# A helical minibinder against a Pelagibacteraceae single-stranded DNA-binding protein

A tyrosine on a target helix stood out at this site, with the end of the binder's third helix laid across its ring. The target was a single-stranded DNA-binding protein from unclassified Pelagibacteraceae, possibly one domain of it, and the binder was a 94-residue minibinder. All structures and binding effects described here were inferred by computation, and none was observed in an experiment.

Target sequence: MAGSVNKVILLGNLGKDPDIRATTAGSRLASFSIATSTKYRNKDTQQLEDKTEWHRVVVFNDKLADICEKYLRKGSKIYIEGQLQTRKWTDNNGVDKYTTEVVIPNYSGVLTMLDTRSQSSVSDENNSNQLDSAADEAMGGSETSTAEQLDDDIPF

Starting binder sequence: GLSPEEEARRRAAYAEMAELNRQMAALAERAEALLDAGDRAGARATLDQLGPLVRRAQRLFLDNVRFLRQLRSILREFNDGVIRYDEILIRFQQ

Backbone model:
């Protein structure tokens, strides 16, 4: 038995529709970002404010990837259990970069949906608008690198 | 570690989720059989019963994450039930 624990638990909302791609071996995977929020006190205004953290998630289960493609959308609420994995890649300038992701493995991971398409995120339009702004910022600002990283045949 | 009130809440959450998991599995099996038989009206009626149970199970999980994530058989059955429901919806839409 190894003397270590690598466990991540997240409950939050998707910032954008999942990205689905095939690996070199023909398997499918899904990737997306999850927003989680906590409150903190702003020292200047004395008001409680939300702090949102974005977590990159990769799903290596073909069946779960298909479910992600068909039923997860921007704003979808999900619960996951996975593990941290850091991958190395080299940018166009020859500089090594590292990206840490939450990986949902085939057997020990959990991904469950806490809403459905038929119930839809329409009833949460205000929350969806907040998520749209935050998701665009988190994904759009650096997402070109993310898409290229996924296309680098990373073995997840 | 848990107070008597918290322990009672944990037991109640486990019992309710276990019952919901059983009901979801039974309705999912029925919906699948009806789709296999080409009985779309019957499958639709069964899905109308199954959907609300799935949503109730999801709400129960959201309200009780700290307890329900700890009992792995219930969590697995819940997760499998939600996935199974979505699979049935996909089949029905086709």
């Amino acid at each position: 038995m190894a003397g270590s624990v690598n466990k991540v638990i997240l409950l939050g909302n998707l910032g954008k529709d999942p990205d689905i791609r095939a690996t070199t071996a023909g398997s499918r995977l899904a990737s997306f970002s999850i927003a989680t929020s906590t409150k903190y006190r702003n020292k200047d205004t004395q008001q409680l404010e939300d702090k949102t953290e974005w977590h990159r998630v990769v799903v290596f289960n073909d069946k779960l990837a298909d479910i992600c493609e068909k039923y997860l959308r921007k704003g979808s609420k999900i619960y996951i259990e996975g593990q941290l994995q850091t991958r190395k890649w080299t940018d166009n300038n020859g500089v090594d970069k590292y990206t840490t992701e939450v990986v949902i493995p085939n057997y020990s991971g959990v991904l469950t949906m806490l809403d459905t398409r038929s119930q839809s995120s329409v009833s949460d339009e205000n929350n969806s608008n907040q998520l749209d702004s935050a998701a665009d910022e988190a994904m759009g600002g650096s997402e070109t690198s993310t898409a290229e990283q996924l296309d680098d045949d990373i073995p997840f | 570690g848990l107070s008597p009130e918290e322990e009672a809440r944990r037991r109640a959450a486990y019992a309710e989720m276990a019952e919901l998991n059983r009901q979801m599995a039974a309705l999912a099996e029925r919906a699948e059989a009806l789709l296999d038989a080409g009985d779309r009206a019957g499958a639709r009626a069964t899905l109308d019963q199954l959907g609300p149970l799935v949503r109730r199970a999801q709400r129960l999980f959201l309200d009780n994450v700290r307890f329900l994530r700890q009992l792995r058989s219930i969590l697995r059955e819940f997760n499998d039930g939600v996935i199974r429901y979505d699979e049935i919806l996909i089949r029905f839409q086709q």

That tyrosine, Tyr71, formed a helical patch with target Leu64, Ile67 and Lys70, which binder helix 3 covered with Ile83, Asp86, Leu89 and Ile90. Binder helix 2 set Phe61, Leu62 and Val65 against a largely nonpolar surface made of target Leu11 and Tyr79, on the sheet, and Leu114, in a loop. Binder Gln58 hydrogen-bonded to the backbone of target Met113, and binder Arg72 formed a salt bridge with target Glu81. Each variant was made from the best design so far and compared with it.

## The Tyr71 patch and the neighbouring sheet

The mutation Q93H was predicted to be harmless, but no help. Binder Gln93, near the end of helix 3, had no lasting partner, whereas histidine lay against target Val122. The binder shifted, gaining some contacts but losing others, including that of its Ile83 with target Leu64. These changes may have cancelled out, and the starting design was retained.

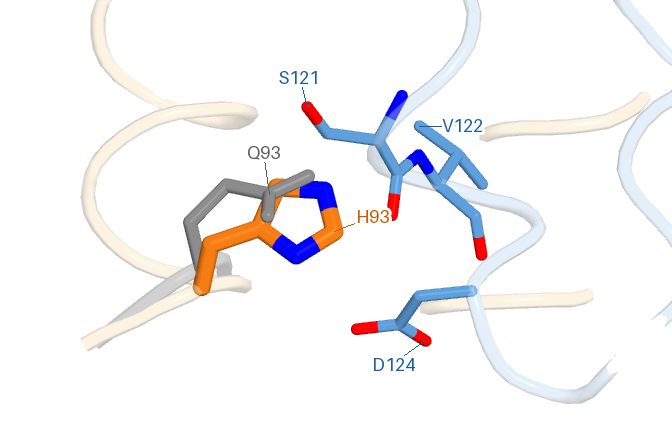
Q93H near target Ser121, Val122 and Asp124, with the old side chain in gray, the new one in orange and target residues in blue. Here and below, any dashes link polar atoms that lie close in one sampled model; a bond that most other predictions lack is treated as absent in the text.

Together, F61H and L75V were predicted to weaken binding greatly and were dropped. Binder Phe61 had rested on target Tyr79 and Leu114, while binder Leu75 only grazed target Glu81 and Val110. The variant could not be placed reliably on the target. A smaller, more polar ring probably suited the nonpolar surface poorly, although the shorter side chain at position 75 may have contributed.

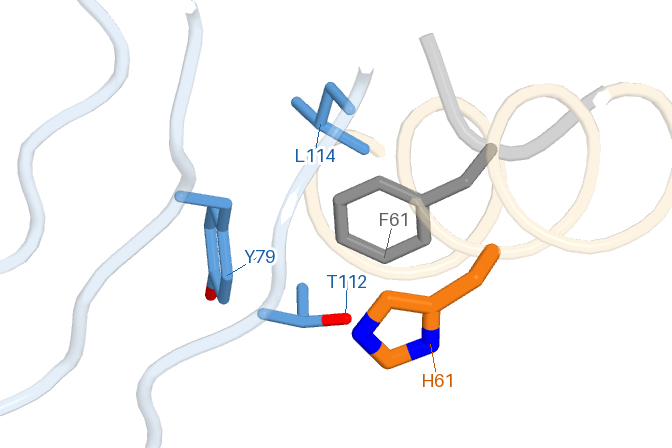
F61H with target Tyr79, Thr112 and Leu114.

The variant carrying L71N and D86Y was expected to be a stronger binder, and it became the best design so far. Binder position 71, in a loop, made no steady contact as either residue. In helix 3, Tyr86 lost the backbone hydrogen bond that Asp86 had made to target Tyr71, but kept contact with target Tyr71 and Met113 and also reached Ile67. An aromatic ring plausibly suited these neighbours better than a carboxylate, though neither mutation was tested alone. The pose also shifted, bringing binder Leu75 against target Val110 and binder Arg76 into a hydrogen bond with the backbone of target Gly109.

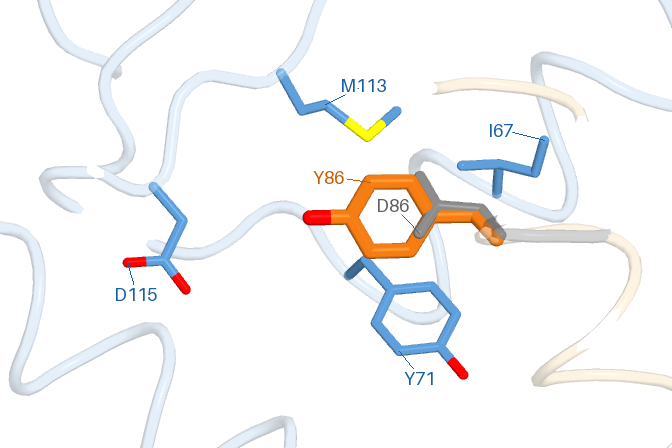
D86Y among target Ile67, Tyr71, Met113 and Asp115.

Combining D48S with R76E was predicted to leave binding about the same. Binder Asp48, in helix 2, had only brushed target Val122 and Ser123, and serine found no partner. Binder Arg76 had donated hydrogen bonds to the target backbone from Tyr107 to Gly109, which glutamate could not do. These bonds appeared dispensable, perhaps because water could replace them. Neither mutation was kept.

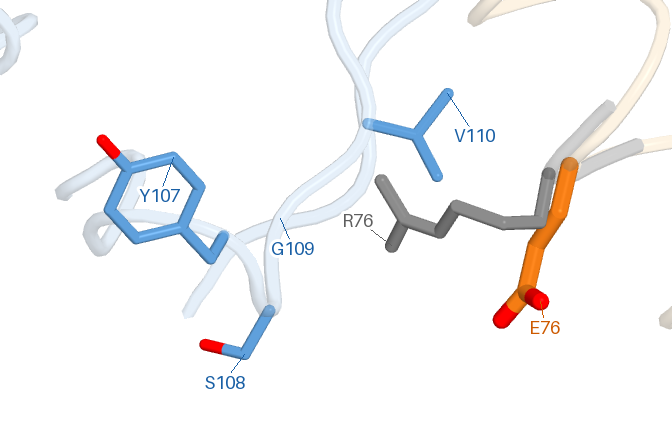
R76E beside target Tyr107, Ser108, Gly109 and Val110.

## Helix 2 against Leu114 and its loop

Q58L with F61V gave a variant expected to be a far weaker binder, and it was discarded. Binder Gln58 had touched target Leu114 and hydrogen-bonded to the Met113 backbone, a bond that a leucine side chain cannot make. Valine at binder position 61 was probably too short to span target Tyr79 and Leu114. No trustworthy complex emerged, and either loss could have been responsible.

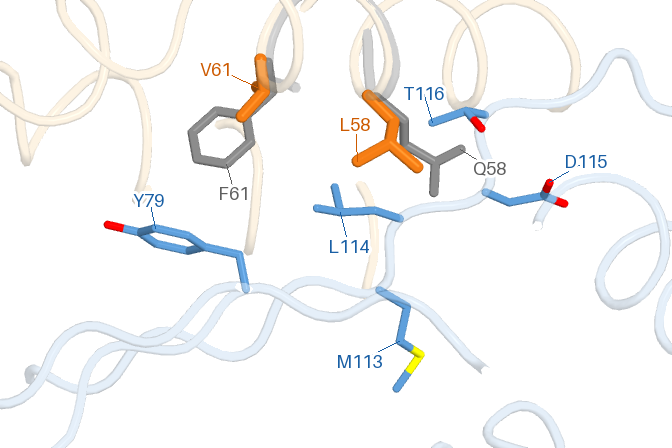
Q58L and F61V with target Tyr79, Met113 and Leu114.

The pair R55Y and F61Y was predicted to be very harmful and was set aside. Binder Arg55 had only skimmed the target from Arg117 to Gln119. Tyrosine at binder position 61 preserved the ring but added a hydroxyl, which may have been hard to accommodate beside target Tyr79 and Leu114. The model gave no dependable placement, and the effects of the two mutations could not be separated.

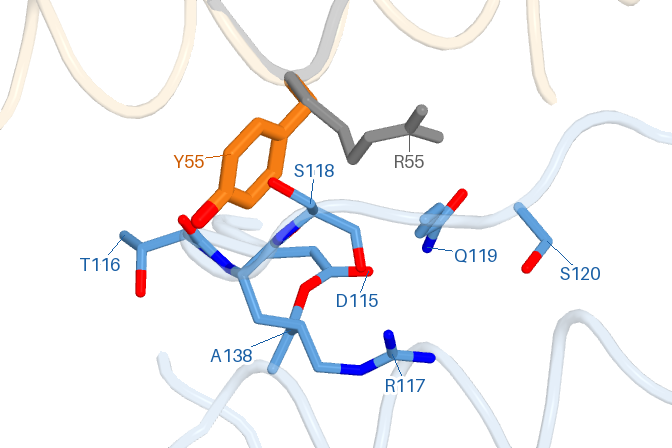
R55Y near target Arg117, Ser118 and Gln119.

## Helix 3 along the target's helices and strand edge

On its own, I83Q was predicted to weaken binding sharply, so isoleucine stayed. Binder Ile83 had sat against target Leu64, and with glutamine the binder had no well-defined position. The likely cause was the exchange of a hydrophobic contact for an amide facing a side chain that offers no hydrogen bonds.

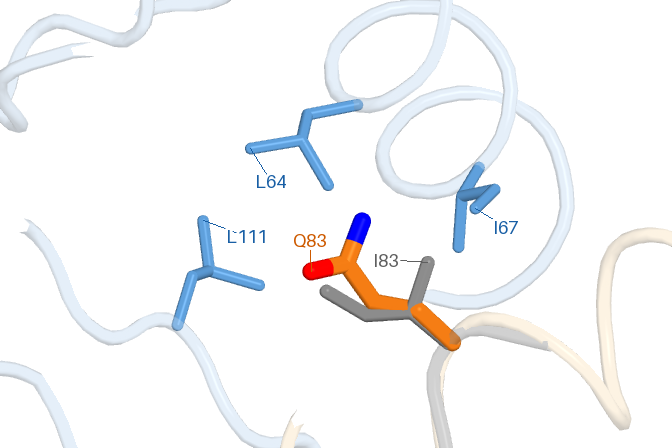
I83Q facing target Leu64, Ile67 and Leu111.

E87Q was expected to make a much weaker binder and was not adopted. Binder Glu87 had lain only loosely against target Lys63 and Ile67, yet the variant could not be docked with any certainty. Attraction to the lysine was conceivable, but such faint contacts did not explain so large an effect.

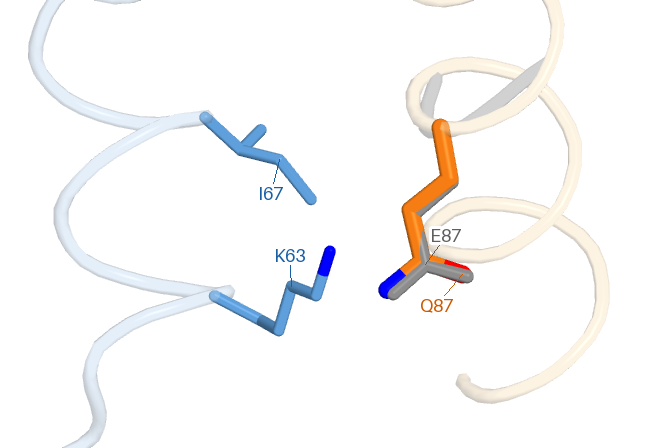
E87Q next to target Lys63 and Ile67.

The single mutation F92Y was predicted to strengthen binding and was carried forward. Near the end of binder helix 3, both rings lay against target Val122. The hydroxyl may have suited a partly exposed position, but the unchanged contacts offered no clear explanation.

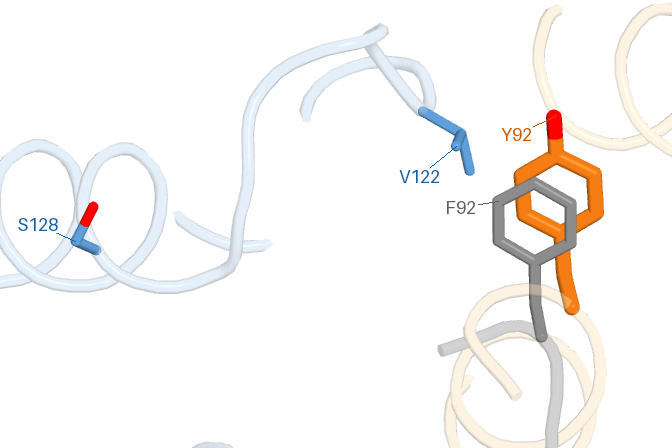
F92Y with target Val122 and Ser128.

When V54F and L89Y were introduced together, binding was predicted to weaken greatly, and both were rejected. Binder Val54, in helix 2, had just reached target Gln119, while phenylalanine made no stable contact. Binder Leu89 had fitted against target Tyr71, which the bulkier tyrosine hardly met. The pose shifted, separating binder Arg44, Gln58 and Ile90 from target Val122, Gln119 and Ile67, respectively. Either larger ring might have disturbed the fit.

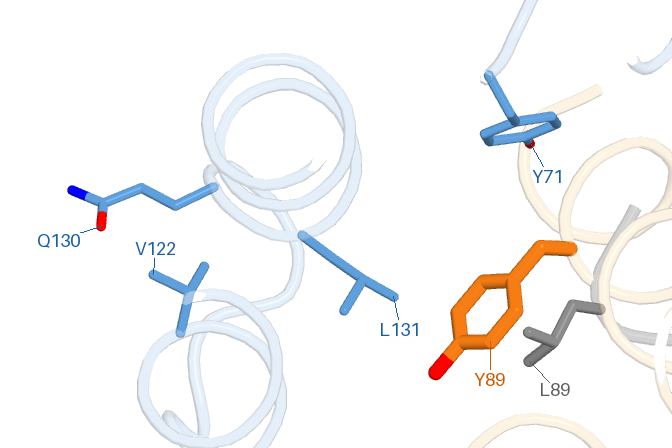
L89Y near target Tyr71, Val122, Gln130 and Leu131.

I83Q, tried again on the design that now carried F92Y, was once more predicted to be very harmful and was not kept. With binder Ile83 no longer there to meet target Leu64, the placement was again unreliable, supporting the need for a nonpolar side chain.

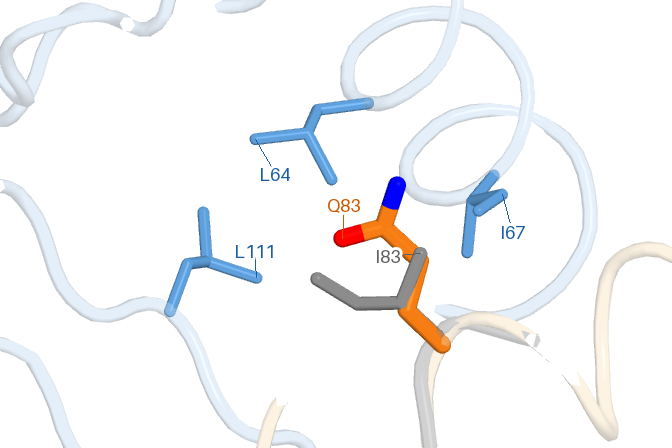
I83Q with target Leu64, Ile67 and Leu111.

The combination of N79S and Q93H was predicted to be helpful, and it became the best design so far. Binder Ser79 kept the hydrogen bond to the target Leu111 backbone but gave up the asparagine's contact with target Val110 and its bond to Thr112. Binder His93 lost the glutamine's hydrogen bond to target Tyr71 and only lightly touched Tyr71 and Glu125. These losses did not account for the gain. Serine may have fitted the strand edge more easily, but Q93H had been neutral alone only in an earlier design, so the credit remained shared.

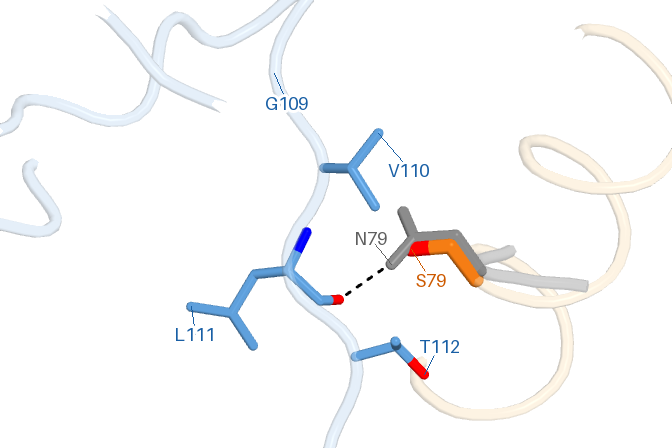
N79S along target Gly109, Val110, Leu111 and Thr112.

F78A with E87W was expected to give neither a stronger nor a weaker binder, and the pair was not retained. Alanine lost the contacts of binder Phe78 with target Thr112 and Leu114, while binder Trp87 settled against target Lys63 and Ile67. Binder Phe61 and Ser79 also picked up target Thr112, so gains may have balanced losses. In this combination at least, position 87 did not need a negative charge.

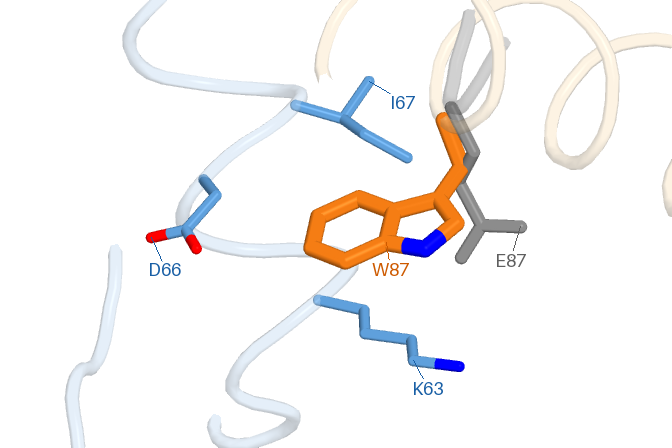
E87W beside target Lys63, Asp66 and Ile67.

## The Leu114 surface and the flank at Val122

F61M alone was predicted to weaken binding severely, and phenylalanine was kept. Binder Met61 touched target Thr112 instead of Tyr79 and Leu114, and the binder adopted a different pose. Since methionine is also hydrophobic, this suggested that the flat, rigid, nonpolar ring mattered, consistent with the histidine, valine and tyrosine variants.

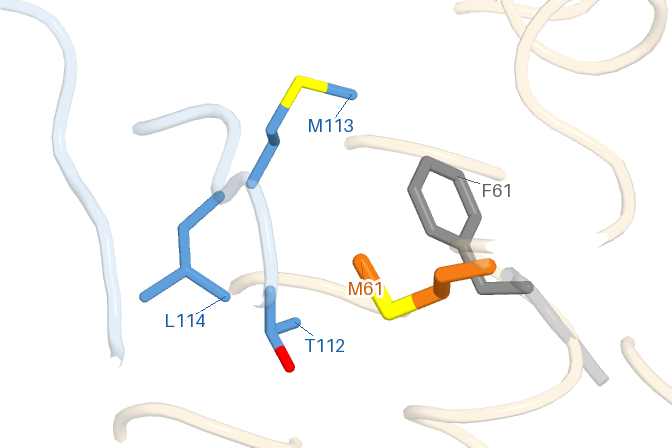
F61M with target Thr112, Met113 and Leu114.

With R44L and R76Y, the design was expected to be a far weaker binder, and neither mutation was kept. Leucine lost the contact of binder Arg44, in helix 2, with target Val122. In a different pose, binder Tyr76 lay against target Asp115, Thr116 and Arg117, whereas arginine had bonded to the Gly109 backbone. That bond had seemed expendable with R76E, so the new ring or the loss of Arg44 was the likelier cause.

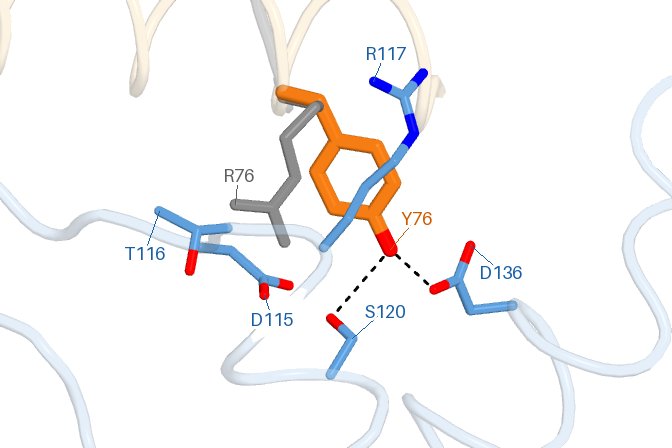
R76Y near target Asp115, Thr116 and Arg117.

R44M together with V82I was predicted to be strongly harmful and was discarded. Methionine at binder position 44 made no lasting contact with target Val122. Binder Val82 had been at the fringe of target Thr112 and Met113, whereas isoleucine met Leu114 in a different pose. Both Arg44 replacements thus accompanied a rearranged complex, although neither was tested alone.

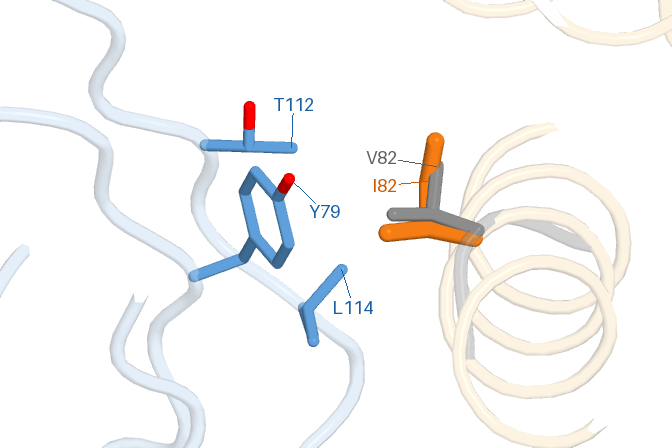
V82I with target Tyr79, Thr112 and Leu114.

## The interface as a whole

The best design overall carried L71N, N79S, D86Y, F92Y and Q93H. It was expected to be a far stronger binder than the starting design, and its interface was modelled with confidence.

Final binder sequence: GLSPEEEARRRAAYAEMAELNRQMAALAERAEALLDAGDRAGARATLDQLGPLVRRAQRLFLDNVRFLRQNRSILREFSDGVIRYYEILIRYHQ

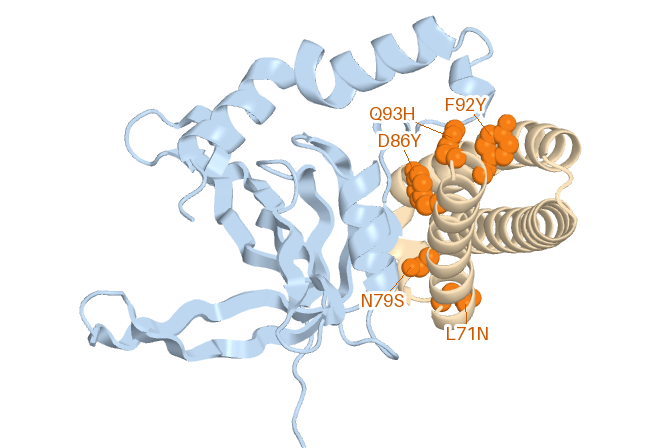
The final complex, with the target in pale blue, the binder in pale orange and side chains that differ from the start as orange spheres.

The predictions favored covering two largely nonpolar target surfaces. Against target Tyr79 and Leu114, they favored phenylalanine at binder position 61, flanked by Leu62 and Val65, which were never varied. Against target Leu64, Ile67 and Tyr71, they favored aliphatic side chains at binder positions 83, 89 and 90 and tyrosine at 86, with the firmest evidence for Ile83. Binder Tyr92 was preferred to phenylalanine beside target Val122.

The favored design also held the target backbone through binder Gln58 and the small, polar Ser79, and kept the untested salt bridge between binder Arg72 and target Glu81. Binder Arg76 and Phe78 were replaceable in particular combinations. The predictions argued against replacing the binder's Phe61 and against glutamine at its positions 83 or 87. Less certainly, because the mutations came in pairs, they disfavored removing binder Arg44 or Gln58 and adding bulk at binder positions 54, 55, 82 or 89, or a ring at 76.